Substitutions in a nanobody designed against a bacterial macro domain-containing protein

Target, a bacterial macro domain-containing protein: MRKLNIVSGNILDYLSGIDAIVNSANKYMTSGSGVSGAIYKAANKEKLEAYCKENYRILMKTNEVRITPGFDLGIDIIHIYTPKFLKEKEPIQMLLDAYSILLKVASEKGYKNIVTVSLGTGVHGYKHEDVAKPVLGLIKDYLKYSDASFSITLVLSTEDIRDLYINYLN

Starting nanobody (both chains numbered sequentially as shown): EVQLVESGGGLVQAGGSLRLSCVASGIDIDDHPIAWYRQPPGNERDWVATIMAANTLYADSVKGRFTVSRDNAKNTLYLQMNSLEPEDTATYYCWDVPNLIWGQGTLVTVSS

All structures of the target–binder complex were modeled, and all binding outcomes are predictions drawn from them, not measurements.

Step 1. L100V was made in the binder's CDR3, where the leucine had packed against target S100, I101 and K104. Introducing it brought a decline in predicted binding, and the starting sequence remained the parent. The variant could not be placed on the target with confidence. Valine is shorter and branches nearer the backbone, so it may have lacked the reach to cover this helical patch.

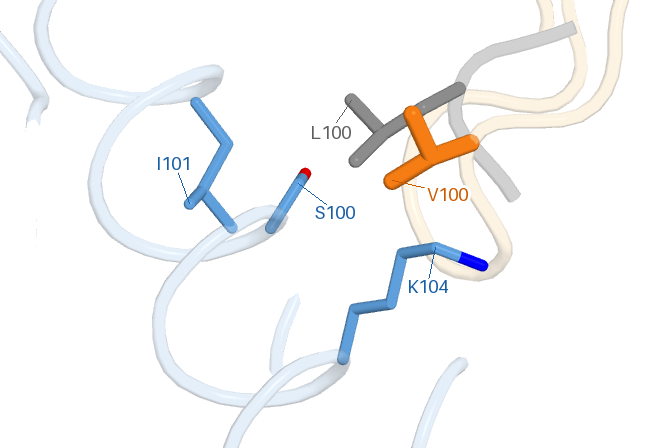
L100V beside target S100, I101 and K104, with the old side chain in gray, the new one in orange and target residues in blue. Here and below, any dashes link polar atoms that lie close in one sampled model; a bond that most other predictions lack is treated as absent in the text.

Step 2. A35I replaced a CDR1 alanine that had only grazed target Q93. This variant was predicted to bind far less tightly than the parent sequence and was dropped. No reliable pose emerged. A bulky, branched side chain may have crowded the interface or the nanobody's own neighboring residues.

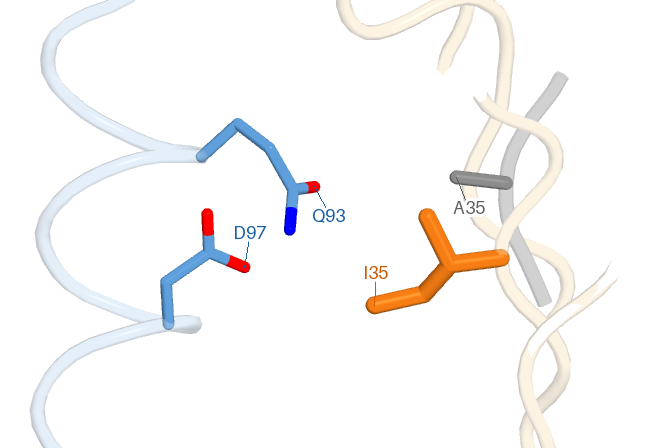
A35I with target Q93 and D97.

Step 3. D28T in CDR1 was combined with M52L in CDR2. Binder D28 had made a backbone hydrogen bond to target Y145, and M52 had lain against target L96, P134, G137 and L138. If both substitutions were made, the prediction indicated, binding would probably improve, so the variant became the parent sequence. T28 only brushed target Y145, and L52 packed on target P134 alone. These sparser contacts did not explain the gain, and neither substitution could be credited separately.

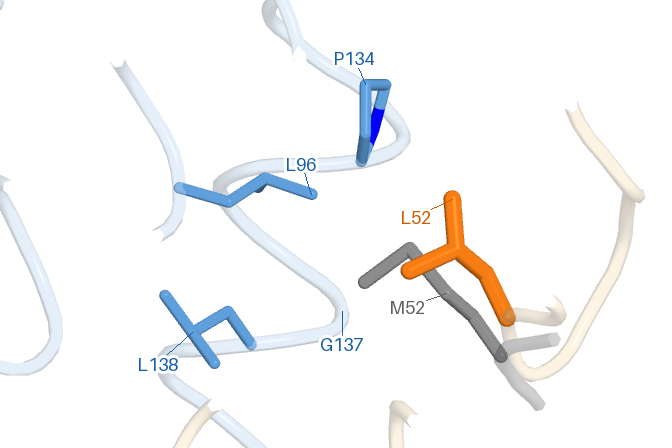
M52L with target L96, P134, G137 and L138.

Step 4. A53S in CDR2 was paired with P98I in CDR3. The alanine had had no steady contact, while the proline had packed on target L138. Introducing the pair gave a large improvement in predicted binding, and both were carried forward. The pose shifted: S53 hydrogen-bonded to target D141 and K144, with a backbone bond to D141 as well, and I98 packed on target Y142. Binder H32 left target D141 to rest on Y145, binder Y37 gained a hydrogen bond to target D97, and binder L52 met target L138 as binder P33 lost it. A hydroxyl between charged residues and a hydrocarbon against an aromatic ring were both plausible sources of the gain, but their shares were unresolved.

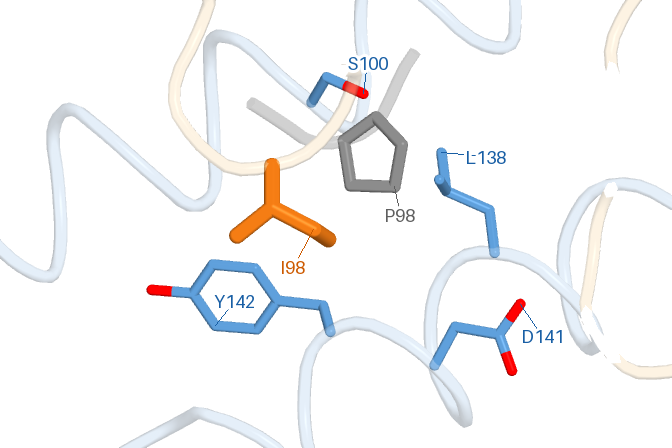
P98I with target S100, L138, D141 and Y142.

Step 5. T50V replaced a CDR2 threonine that had hydrogen-bonded to target Q93. The variant was predicted to bind less tightly than the parent sequence, which was retained. V50 packed on target Q93 without the hydrogen bond, and binder L52 lost its contact with target L138. Since valine is about the size of threonine, the missing hydroxyl was the likely cause.

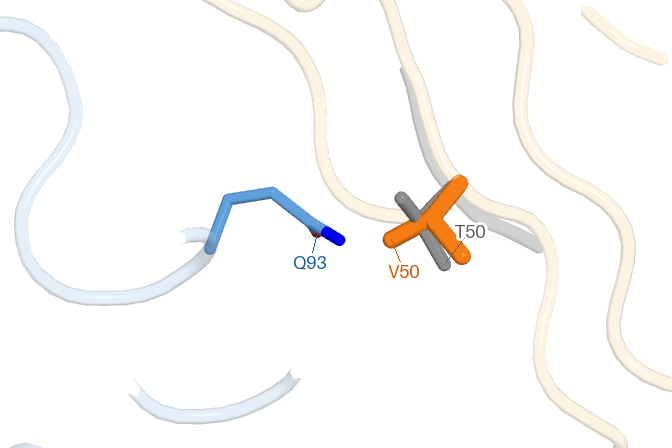
T50V with target Q93.

Step 6. S53G removed the CDR2 side chain at a position that had hydrogen-bonded to target D141 and K144. If it were made, binding would be expected to suffer severely, so the serine stayed. The model gave no dependable pose. Glycine offers no hydroxyl and loosens the backbone, which may also have undermined the backbone bond to target D141.

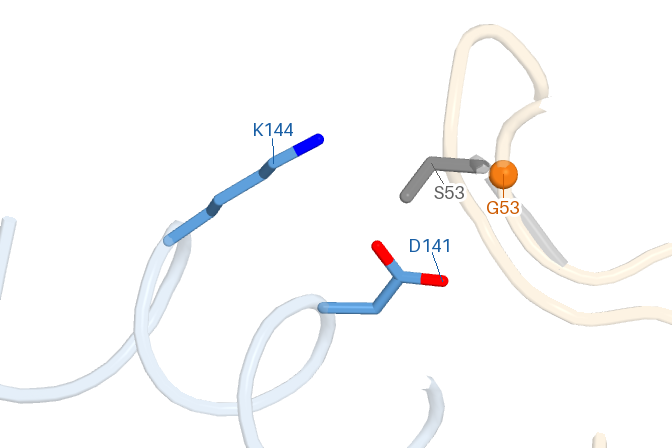
S53G with target D141 and K144.

Step 7. L52I in CDR2 and L100G in CDR3 replaced leucines that had packed on target L138 and K104, respectively. Introducing them produced a steep decline in predicted binding, and neither was kept. The binder's placement became uncertain. Removing the side chain at binder position 100 was a plausible cause, given step 1, although the altered branching at position 52 could also have contributed.

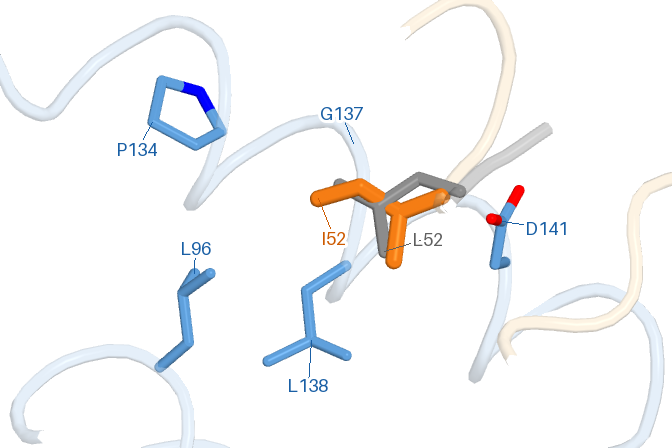
L52I with target L96, P134, G137, L138 and D141.

Step 8. L52F put an aromatic ring in place of the CDR2 leucine that had rested on target L138. The variant was predicted to bind much less tightly than the parent sequence and was set aside. F52 reached both L96 and L138 of the target, but a salt bridge between binder D31 and target K144 disappeared. The rigid ring may have fitted this hydrophobic patch only by displacing nearby parts of the binder.

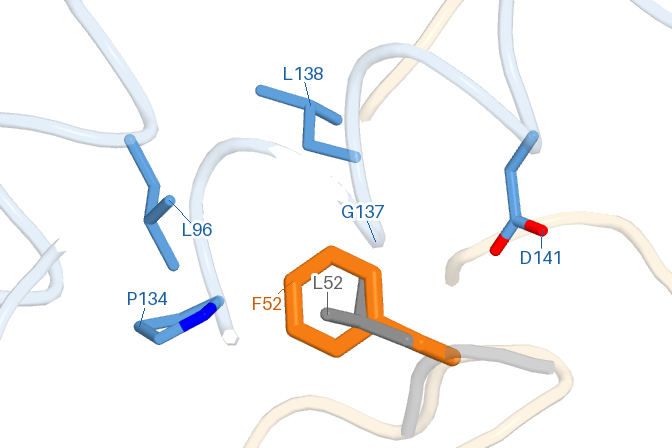
L52F with target L96, P134, G137, L138 and D141.

Step 9. P33R in CDR1 was combined with V97N in CDR3. The proline had packed on target D141, and the valine's backbone had hydrogen-bonded to target S100. If both were made, predicted binding would be badly compromised, so the parent sequence stood. No trustworthy pose was obtained. Arginine might have been expected to pair with target D141, but its length and the loss of proline's rigidity may have disturbed CDR1; this step alone could not separate the two substitutions.

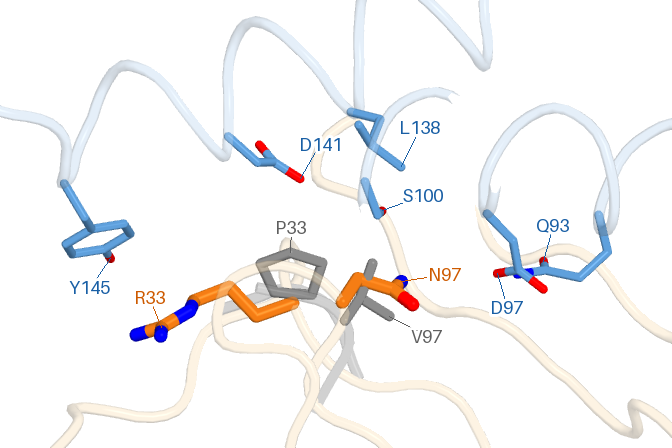
P33R and V97N with target Q93, D97, S100, L138, D141 and Y145.

Step 10. S53N in CDR2 accompanied I98L in CDR3. The serine had hydrogen-bonded to target D141 and K144, and the isoleucine had packed on target Y142. Introducing the two led to a large drop in predicted binding, and both were discarded. N53 kept only the backbone bond to target D141, while L98 packed on target L138 and Y142. Binder D31 and L52 gained packing on target K144 and P134, respectively, but binder Y37 lost its bond to target D97. The added packing apparently failed to offset the lost hydrogen bonds, though neither substitution was tested alone.

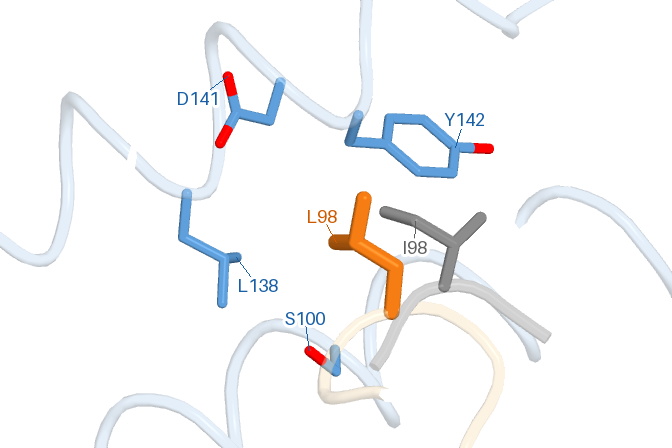
I98L with target S100, L138, D141 and Y142.

Step 11. T50I in CDR2 was made with N99F in CDR3. The threonine had hydrogen-bonded to target Q93, and the asparagine had scarcely contacted target K104. This variant was predicted to bind far less tightly than the parent sequence and was not adopted. I50 packed on target L96 in place of the hydrogen bond, and F99 remained at the fringe of target K104. Loss of the hydroxyl fitted step 5, but a cost from the phenylalanine could not be excluded.

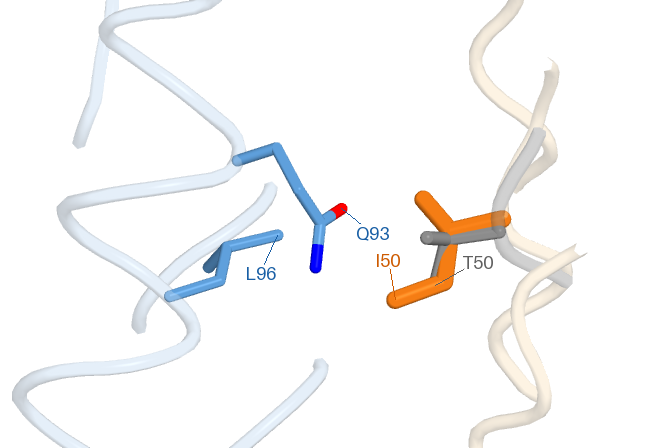
T50I with target Q93 and L96.

Step 12. P33L in CDR1 was paired with S53F in CDR2. The proline had packed on target D141, and the serine had hydrogen-bonded to that residue and to target K144. If these were made, binding would be expected to weaken greatly, so the parent sequence was kept. The model settled on no convincing pose. Phenylalanine could not supply the serine's side-chain bonds, and two larger hydrophobic residues may have crowded the charged site.

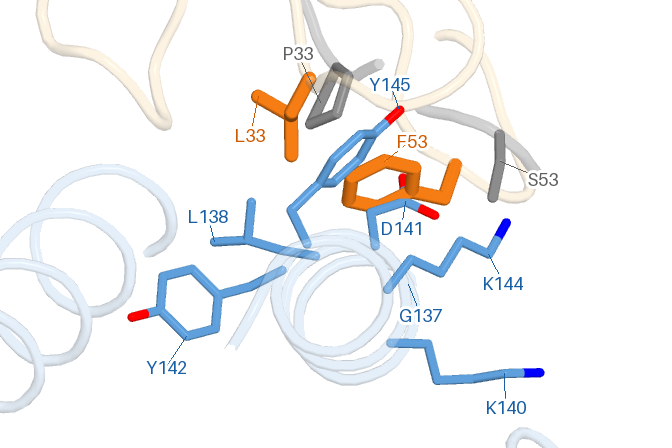
S53F and P33L, laid onto the parent sequence's pose, with target G137, L138, K140, D141, Y142, K144 and Y145.

Step 13. A59V in CDR2 was combined with V97I in CDR3. The alanine had lightly touched target E90, and the valine had made a backbone hydrogen bond to target S100. Introducing them gave no appreciable shift in predicted binding, and the parent sequence was unchanged. Both contacts persisted, while binder P33 and L52 gained packing on target L138 and P134, respectively. A marginal contact and a backbone bond probably depended little on the exact side chain.

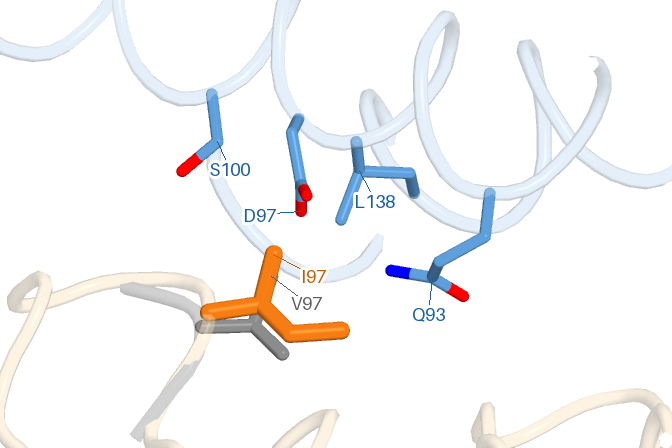
V97I with target Q93, D97, S100 and L138.

Step 14. N55L replaced a CDR2 asparagine that had packed on target K133. The variant was predicted to bind more tightly than the parent sequence and took its place. L55 packed on target P134. The proline's nonpolar ring probably suited leucine better than a polar amide, extending the hydrophobic contact made nearby by binder L52.

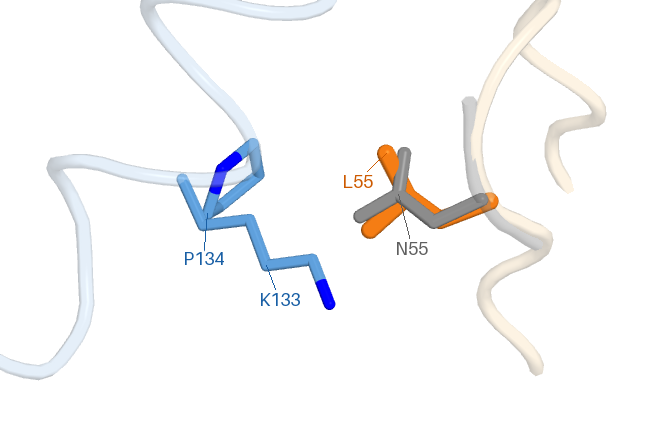
N55L with target K133 and P134.

Step 15. P33L in CDR1 was made with N99Y in CDR3. The proline had rested on target D141, and the asparagine had made only glancing contact with target K104. If both were made, predicted binding would be sharply reduced, and they were not carried forward. The pose could not be assigned with confidence. Every variant lacking binder P33 had now behaved this way, suggesting a role for the proline in shaping CDR1, although each had carried a second substitution.

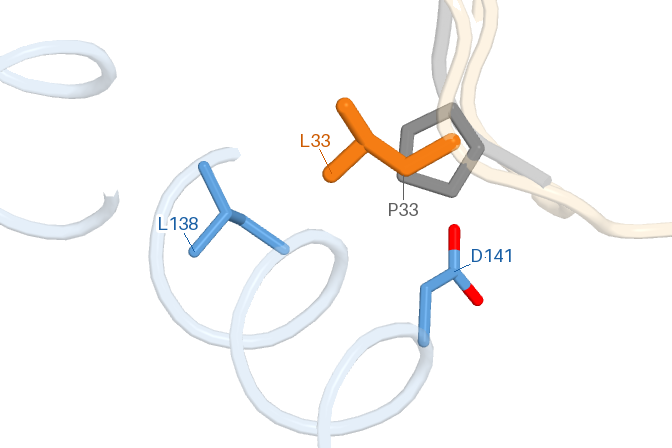
P33L with target L138 and D141.

Step 16. I29V in CDR1 accompanied V97N in CDR3. The isoleucine had had no steady target contact, and the valine's backbone had bonded to target S100. Introducing the pair left predicted binding about the same, so the parent sequence was retained. V29 likewise made no steady contact, while N97 kept the backbone bond and added hydrogen bonds to target Q93, D97 and S100. Binder D31, P33 and L55 gained packing on target K144, L138 and K133, respectively. The new hydrogen bonds may only have repaid the cost of stripping water from the polar groups. Tolerance of V97N here pointed to P33R as the likelier cause of the decline in step 9.

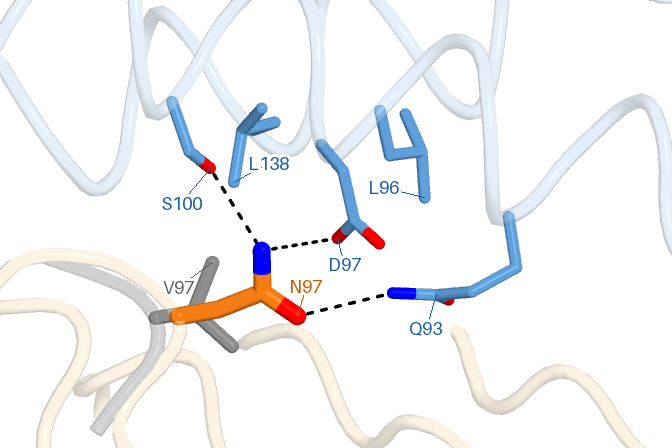
V97N with target Q93, L96, D97, S100 and L138.

The best design overall was that of step 14, which carried D28T, M52L, A53S, N55L and P98I. It had a confidently modeled interface and was predicted to bind far better than the starting nanobody.

Final sequence: EVQLVESGGGLVQAGGSLRLSCVASGITIDDHPIAWYRQPPGNERDWVATILSALTLYADSVKGRFTVSRDNAKNTLYLQMNSLEPEDTATYYCWDVINLIWGQGTLVTVSS

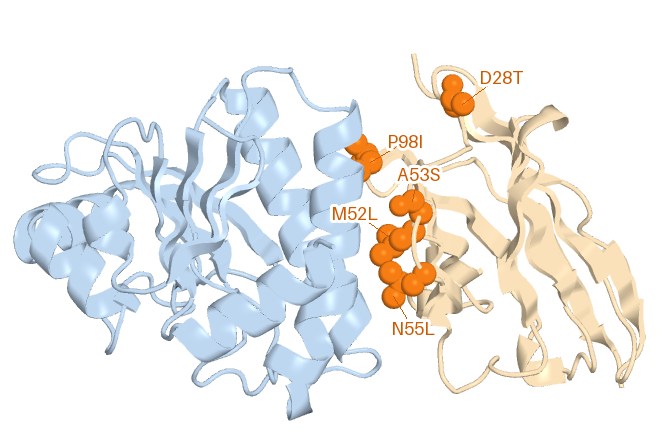
The final complex, with the target in pale blue, the binder in pale orange and side chains that differ from the start as orange spheres.

The predictions favored a binder that matched small hydroxyl-bearing residues to polar sites on the target's helices and medium-sized aliphatic residues to their nonpolar patches. The clearest polar preferences were serine at binder position 53, against target D141, and threonine at 50, against target Q93. Among nonpolar residues, the favored design had leucine at 52 on target G137 and L138, leucine at 55 on target P134, isoleucine at 98 on target Y142, and leucine at 100 across target S100, I101 and K104. Proline at 33, on target D141, also appeared worth preserving.

Further modeled contacts came from positions that were never varied. Binder D31 and D46 formed salt bridges with target K144 and K89, respectively; binder H32 met target Y145; binder Y37 and W95 met target D97; and binder W47 lay on target E90 and Q93. Binder positions 29, 59 and 97 tolerated the paired changes of steps 13 and 16 without predicted benefit.

The predictions disfavored removing the hydroxyl at binder position 50 or 53, shortening the leucine at 100, and placing isoleucine at 35 or phenylalanine at 52. Aromatic residues at 99 appeared only in paired variants, which fared poorly. Additional contacts did not reliably improve predicted binding, particularly when an existing hydrogen bond or salt bridge was lost in exchange.